Designing a minibinder against Malassezia ferroxidase

The target is ferroxidase from Malassezia: MGVAPRSRHMVPARAAHTTPVWAKGAAFSTPTYRAGELRMVDYHRMIDHSLDTLTSQLEELMETQDIDALEEKAPQGSEEGEWDVEYATGVINVRLGSYGTYVINKQPPTQQLWLSSPTSGPKRFDYDTDKGVWFTYRDGELFLFHELLSRELSAVFDTPLSLHL

The starting binder is: MSKEELAEEAREVAEEQIELLKEFIEDPDMTTAEFKRRYGPLQDRFNEAISDPLMGELGFEIMAEYAPEKEKYMPRMGEKMDSQ

A model of the two together, with the target as the first chain:
Amino acid sequence: MGVAPRSRHMVPARAAHTTPVWAKGAAFSTPTYRAGELRMVDYHRMIDHSLDTLTSQLEELMETQDIDALEEKAPQGSEEGEWDVEYATGVINVRLGSYGTYVINKQPPTQQLWLSSPTSGPKRFDYDTDKGVWFTYRDGELFLFHELLSRELSAVFDTPLSLHL
Amino acid sequence: MSKEELAEEAREVAEEQIELLKEFIEDPDMTTAEFKRRYGPLQDRFNEAISDPLMGELGFEIMAEYAPEKEKYMPRMGEKMDSQ
Repeated sequence: MGVAPRSRHMVPARAAHTTPVWAKGAAFSTPTYRAGELRMVDYHRMIDHSLDTLTSQLEELMETQDIDALEEKAPQGSEEGEWDVEYATGVINVRLGSYGTYVINKQPPTQQLWLSSPTSGPKRFDYDTDKGVWFTYRDGELFLFHELLSRELSAVFDTPLSLHL
Repeated sequence: MSKEELAEEAREVAEEQIELLKEFIEDPDMTTAEFKRRYGPLQDRFNEAISDPLMGELGFEIMAEYAPEKEKYMPRMGEKMDSQ
């Protein structure tokens, strides 16, 4: 029962008389994510690519979606604001009018990606070099950055989105 | 906290972050692990202040105000981290 490395075990028998080795880790669990070691130059390459790639996808959304219709559906009480995406000096600022503003920023001293969400609040993500994703654990719950942002923006744009970094 | 108090907190922490960056670069005895241990809480305080809903666009403005000074030290910080 373990951990990473693999946990295992147990089980009713079948024709084979032993508990199979694979059954030692028979408990179904979420994969473990770990912050990889990054040289600072590799961190900058990785995070800058992630932010560039994300910005391109957000710009396309802004150009292809019916913003007026989305504002009509927005929760009452919010003042309509600007809709745009601005990326400069390692910061993406995503203004979504009445839906709020997202900020995504690089954080070199801790080699992290930072998110400020008007829906879920701030989170810091580490990079798992083996799995190629930004992740965090908050109160024991796993968040993958691309899944979290995809889920929240799918609700804003009222369409399924699958953002990649 | 009020918007004004959050802004003052954010600026105070940003200055502390800059001073810690300088200390790391200049102190041959400070390890990367010690630097990260001290920097992480400062980063949390900064992020919490600038992302408070009361701040609106002011949080982004403060982040942009301090970015140039922080960036001055990033290359040397990175070189030291990579050397250890």

Every structure and outcome here is a computer prediction, untested by experiment.

Problem: How does the starting binder fare with F35W/K36Y, in its second helix?

Solution: The mutant underperforms badly in silico. Binder F35 originally rests on target P109, while K36 grazes target P109 and Q111. With both replaced, no reliable complex is predicted. Two bulky rings may crowd this target loop.

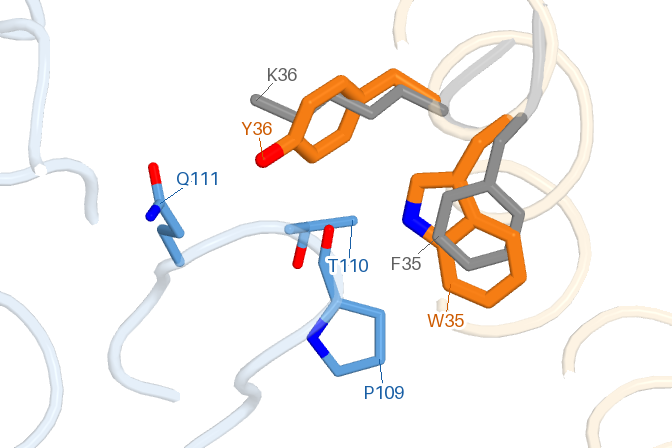
F35W/K36Y overlaid on the earlier pose near target P109, T110 and Q111, with old side chains gray, new ones orange and target residues blue. Here and below, any dashes link polar atoms that lie close in one sampled model; the text counts only contacts that most of the models share.

Problem: What happens with Q43M/D44W in helix 2 and E57L in helix 3?

Solution: The predicted loss is large. Binder Q43 originally lies against target Q107, while D44 and E57 form salt bridges with target R124 and R95. The mutant has no dependable pose, perhaps because neither tryptophan nor leucine can pair with an arginine's charge.

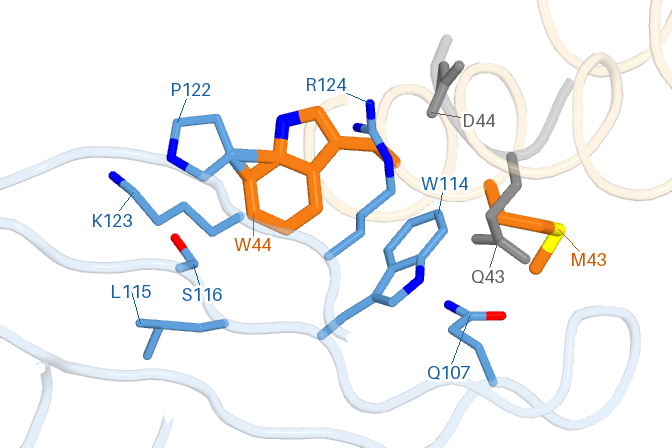
Q43M/D44W with target Q107, W114 and R124.

Problem: How does Q43P/D44G compare with the working design, still the starting binder?

Solution: It ranks far worse. Binder P43 touches target Q107 and W114, but G44 loses the salt bridge to target R124. The pose shifts, taking binder N47 and I50 off target W114. Proline and glycine both tend to weaken helices, which may add to the damage.

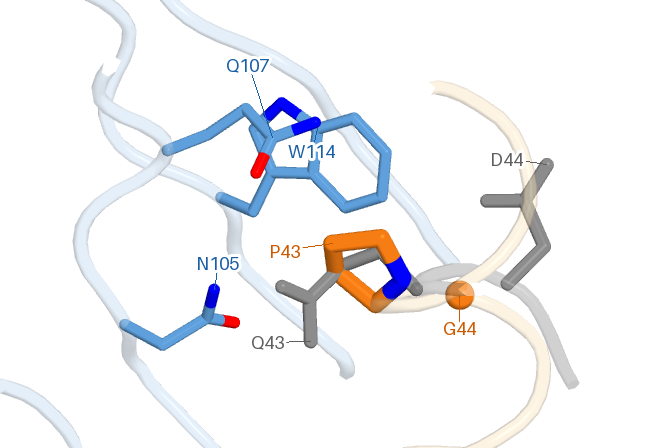
Q43P/D44G near target N105, Q107 and W114, with the old binder overlaid on the new pose.

Problem: What does F35W do alongside the charge reversal E57R?

Solution: The pair ranks worse. Binder W35 keeps phenylalanine's contact with target P109. Binder R57 finds a salt bridge with target E86 but sits beside target R95, glutamate's former partner, so repulsion may offset the new pairing.

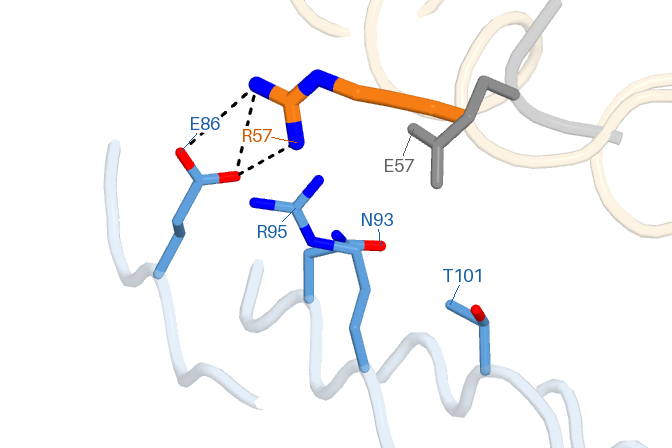
E57R with target E86, N93 and R95.

Problem: How does Y39I/D44N/G78E fare, with changes in helices 2 and 3?

Solution: It is predicted to be tolerated, ranking about level, and is not carried forward. Binder I39 meets target P109 as tyrosine does, and N44 turns the target R124 salt bridge into a hydrogen bond. Where glycine only grazes target M40, E78 lies against it and hydrogen-bonds to target H44. Gains and losses may cancel.

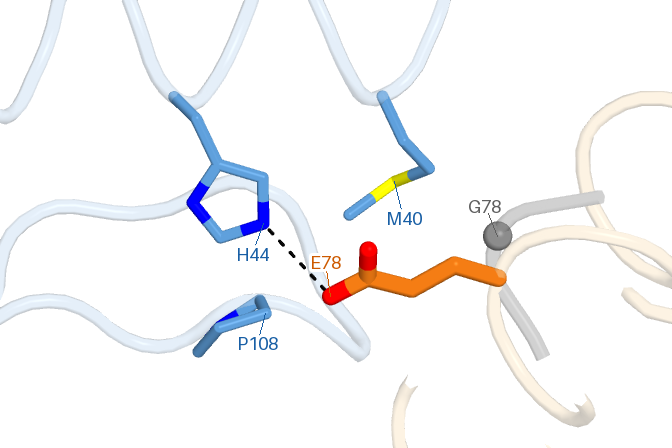
G78E with target M40, H44 and P108.

Problem: What follows from E57Q/D82F, both in helix 3?

Solution: The mutant underperforms in silico. Binder Q57 loses the salt bridge to target R95. Binder F82 still touches target R39, but its ring cannot make aspartate's hydrogen bond to the backbone of target M40. Either missing polar link could matter.

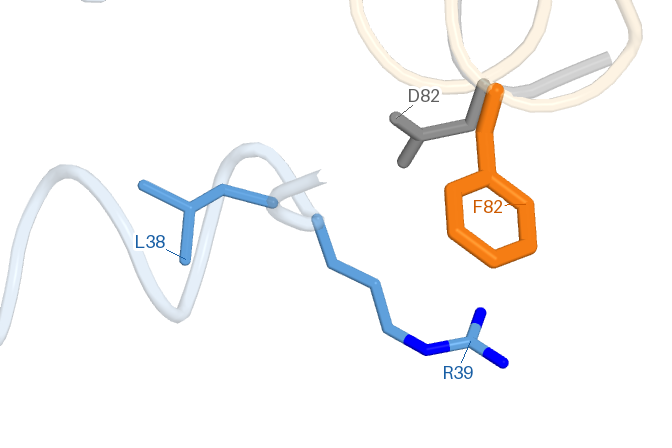
D82F near target L38 and R39, with the old binder overlaid on the new pose.

Problem: How does the binder respond to K36V/Y39W/D44Y/D82A?

Solution: This set is predicted to be very damaging, and no credible pose emerges. It alters the residues facing target P109 and removes the carboxylates that hold target R124 and the M40 backbone. The blame cannot be divided among the replacements.

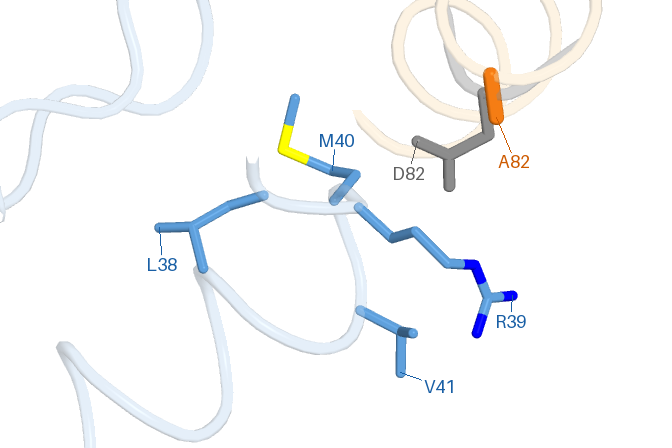
D82A overlaid on the earlier pose near target R39 and M40.

Problem: What about Y39W/D44K?

Solution: The result is a large predicted loss. Binder W39 stays on target P109, but K44 abandons target R124, and binder I50 and S51 leave target W114. The likelier culprit is lysine, which brings a positive charge where an acid pairs with arginine.

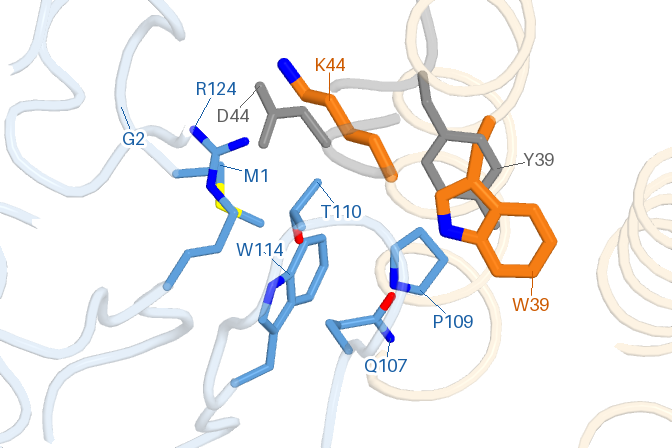
Y39W/D44K with target P109, W114 and R124.

Problem: Where does D44Q/E57S/M74K/G78S rank?

Solution: It falls far below the working design, with no trustworthy placement on the target. Both acids that pair with target arginines are gone, and lysine replaces the greasy binder M74 against target P108 and P109. Any of these could contribute.

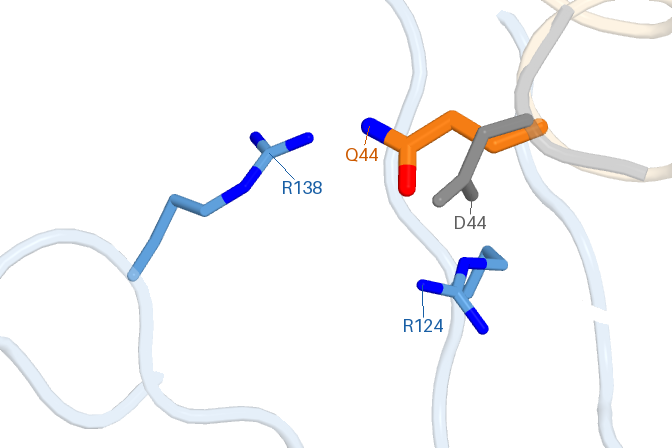
D44Q overlaid on the earlier pose near target R124 and R138.

Problem: What is the effect of G78E/M81L/D82E, near the end of helix 3?

Solution: The trio is predicted to destabilize the complex. Binder E78 again bonds to target H44, and E82 keeps the bond to the target M40 backbone, though not the contact with target R39. Binder L81 only brushes target M40, where methionine packs, so the shorter, branched side chain may fit less well.

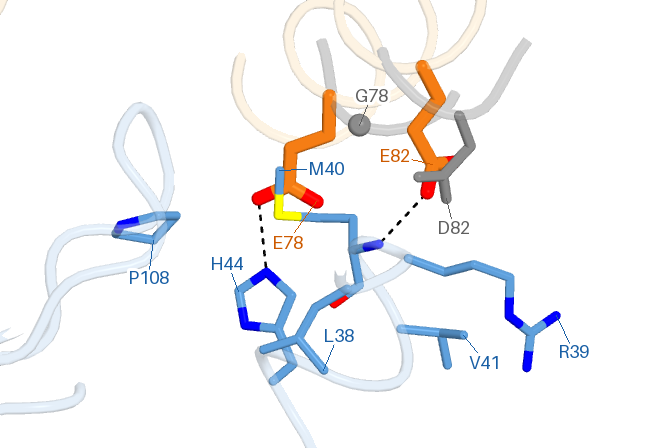
G78E/D82E with target R39, M40 and H44.

Problem: How does Y39Q/E71H/M74L/M77F perform?

Solution: It ranks much worse, and no convincing complex forms. Binder E71 hardly reaches target T89, but Y39, M74 and M77 all originally cover target P109. Reshaping them together plausibly spoils the nonpolar fit around that proline.

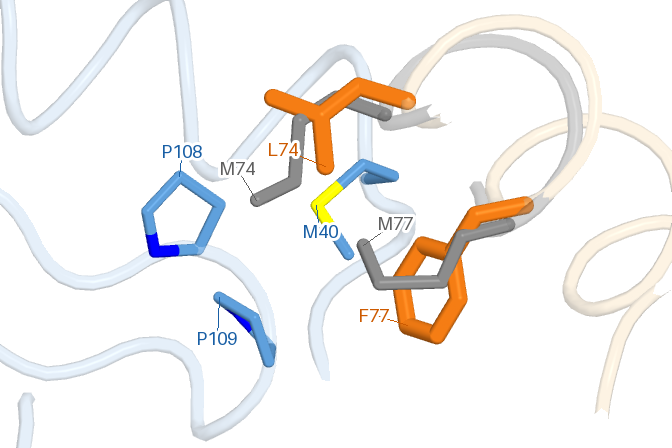
M74L/M77F overlaid on the earlier pose near target M40, P108 and P109.

Problem: What comes of G40S/G78E, which replaces a glycine in each of helices 2 and 3?

Solution: This is a predicted gain, and the mutant becomes the working design. Both glycines barely reach the target. Now binder S40 hydrogen-bonds to target R124, while E78 lies against target M40 and bonds to H44. G78E makes the same contacts in level and losing mutants, so it cannot take the credit alone.

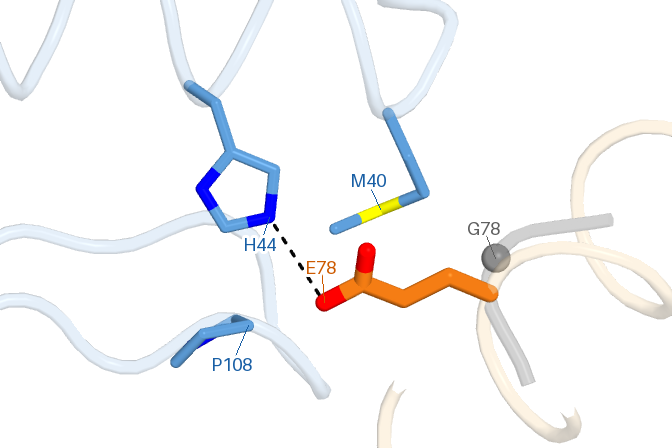
G78E with target M40, H44 and P108.

Problem: How does this working design take F60Y/E78I/M81G/D82K?

Solution: The set is predicted to destabilize the complex severely, leaving no reliable pose. Binder F60, which rests on target V103, gains a hydroxyl. The other replacements remove the side chains that surround target M40 and bond to its backbone and to target H44, probably undoing that patch.

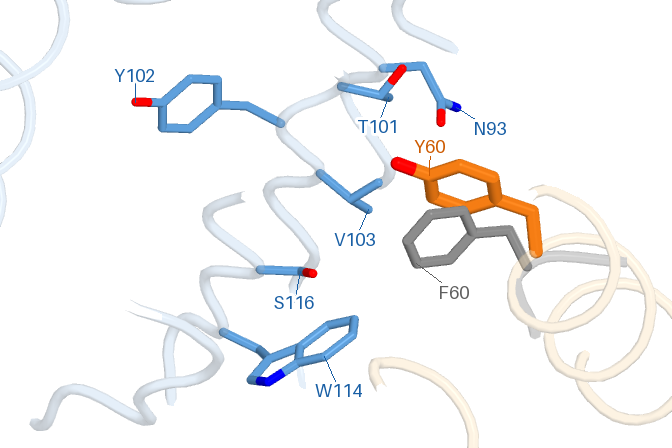
F60Y overlaid on the earlier pose near target T101, V103 and W114.

Problem: What does Y39W/N47E/E57L/A67K do?

Solution: It outperforms the working design in silico and takes its place. Binder E47 trades asparagine's hydrogen bond to target Q107 for one to W114, lies against target P122, and adds a salt bridge to target R124. Binder K67, unlike alanine, reaches target T89 and bonds to its backbone. Binder W39 stays on target P109. Position 57 only grazes target T101 before and after, so leucine costs no salt bridge here. The new polar links may explain the gain, although binder S40 loses its bond to target R124.

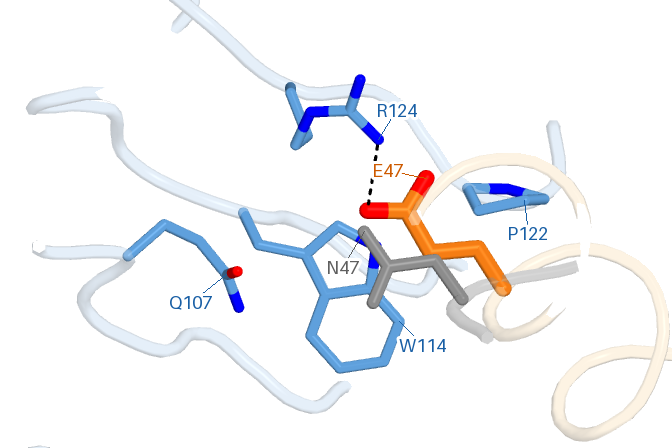
N47E with target Q107, W114, P122 and R124.

Problem: What happens when F35I/E47R/E78Q is added?

Solution: The mutant ranks far worse and has no dependable pose. It removes binder F35's ring from target P109 and neutralizes E78 beside target H44. It also turns the acid paired with target R124 into an arginine, which would be expected to repel it.

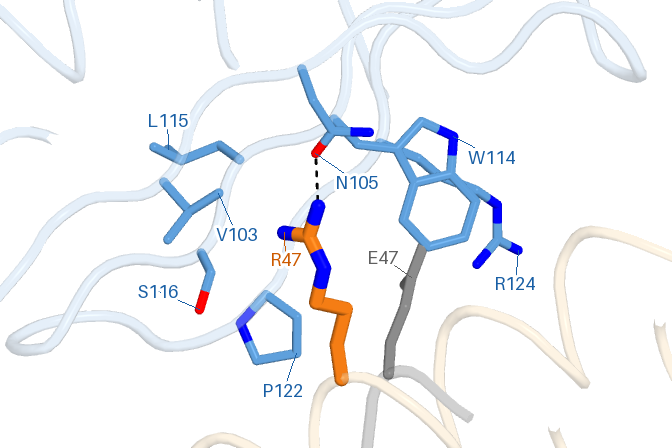
E47R with target W114, P122 and R124.

Problem: How does E47G/F60W/E78G/D82A compare?

Solution: It underperforms by a wide margin in silico, with no credible complex. The acids that bond to target R124, H44 and the M40 backbone all disappear. Tryptophan may also be too large where binder F60 meets target T101, V103 and S116, but that effect cannot be separated.

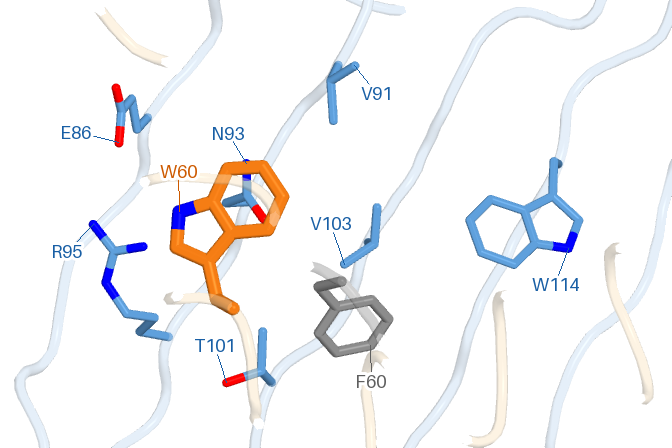
F60W overlaid on the earlier pose near target T101, V103 and W114.

Problem: What is the outcome of W39F/E47Q?

Solution: The predicted loss is large. Binder F39 still sits on target P109. Binder Q47 stays against target W114 and P122 and bonds to the target L115 backbone, but loses the R124 salt bridge and the hydrogen bond to W114. This suggests that the charge matters, though the smaller ring at 39 may contribute.

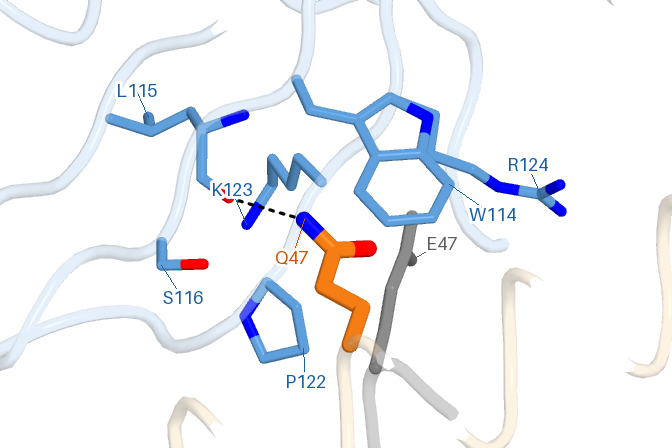
E47Q with target W114, L115, P122 and R124.

Problem: How does Q43M/F60H/S83N fare?

Solution: It is predicted to be advantageous and becomes the working design. Binder M43 spreads across target Q107, W114 and R124, where glutamine packs only on R124. Binder H60 keeps a ring on target V103, reaches W114 and hydrogen-bonds to target S116, which phenylalanine cannot do. Binder S40 regains its bond to target R124, while position 83 makes no lasting contact before or after. Fuller coverage of target W114 may underlie the gain.

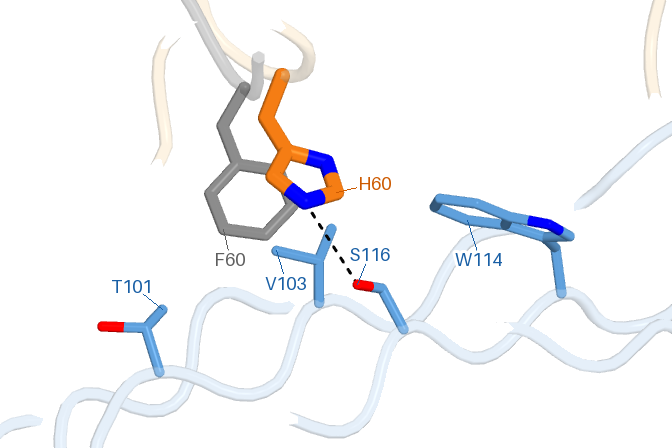
F60H with target V103, W114 and S116.

This mutant is the best overall. It carries Y39W/G40S/Q43M/N47E/E57L/F60H/A67K/G78E/S83N and ranks far better than the start, with a confidently predicted interface.

Its sequence is: MSKEELAEEAREVAEEQIELLKEFIEDPDMTTAEFKRRWSPLMDRFEEAISDPLMGLLGHEIMAEYKPEKEKYMPRMEEKMDNQ

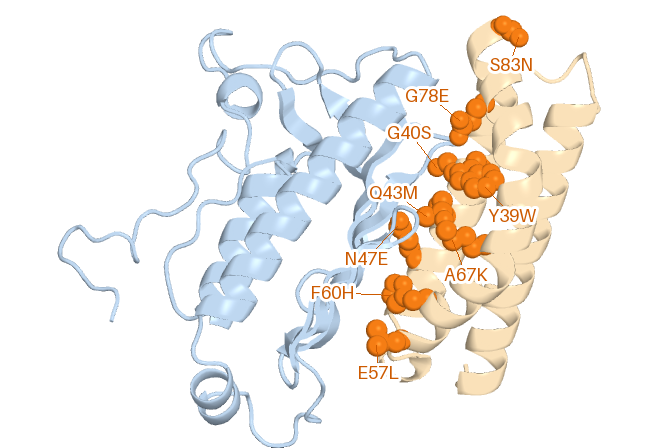
The final complex, with the target pale blue, the binder pale orange and side chains that differ from the start as orange spheres.

The predictions favor acids at binder positions 44 and 47, supported by serine at 40, around target R124. Neighboring target W114 suits nonpolar cover from binder M43, F46 and I50, with a hydrogen-bonding ring at 60 reaching target S116. Target P108 and P109 suit the aromatic and methionine side chains at binder 35, 39, 74 and 77. At the edges, the favored design holds target M40 and H44 with binder E78, M81 and D82, and target T89 with K67.

The predictions argue against positive charges facing target arginines, proline and glycine at binder 43 and 44, and stripping the side chains around target M40. Of the mutants that replace binder D44, only the one with asparagine, still bonded to target R124, holds level. Because replacements always come in groups, these preferences are inferences: Y39W, Q43M and E57L each appear in large predicted losses as well as in the best design.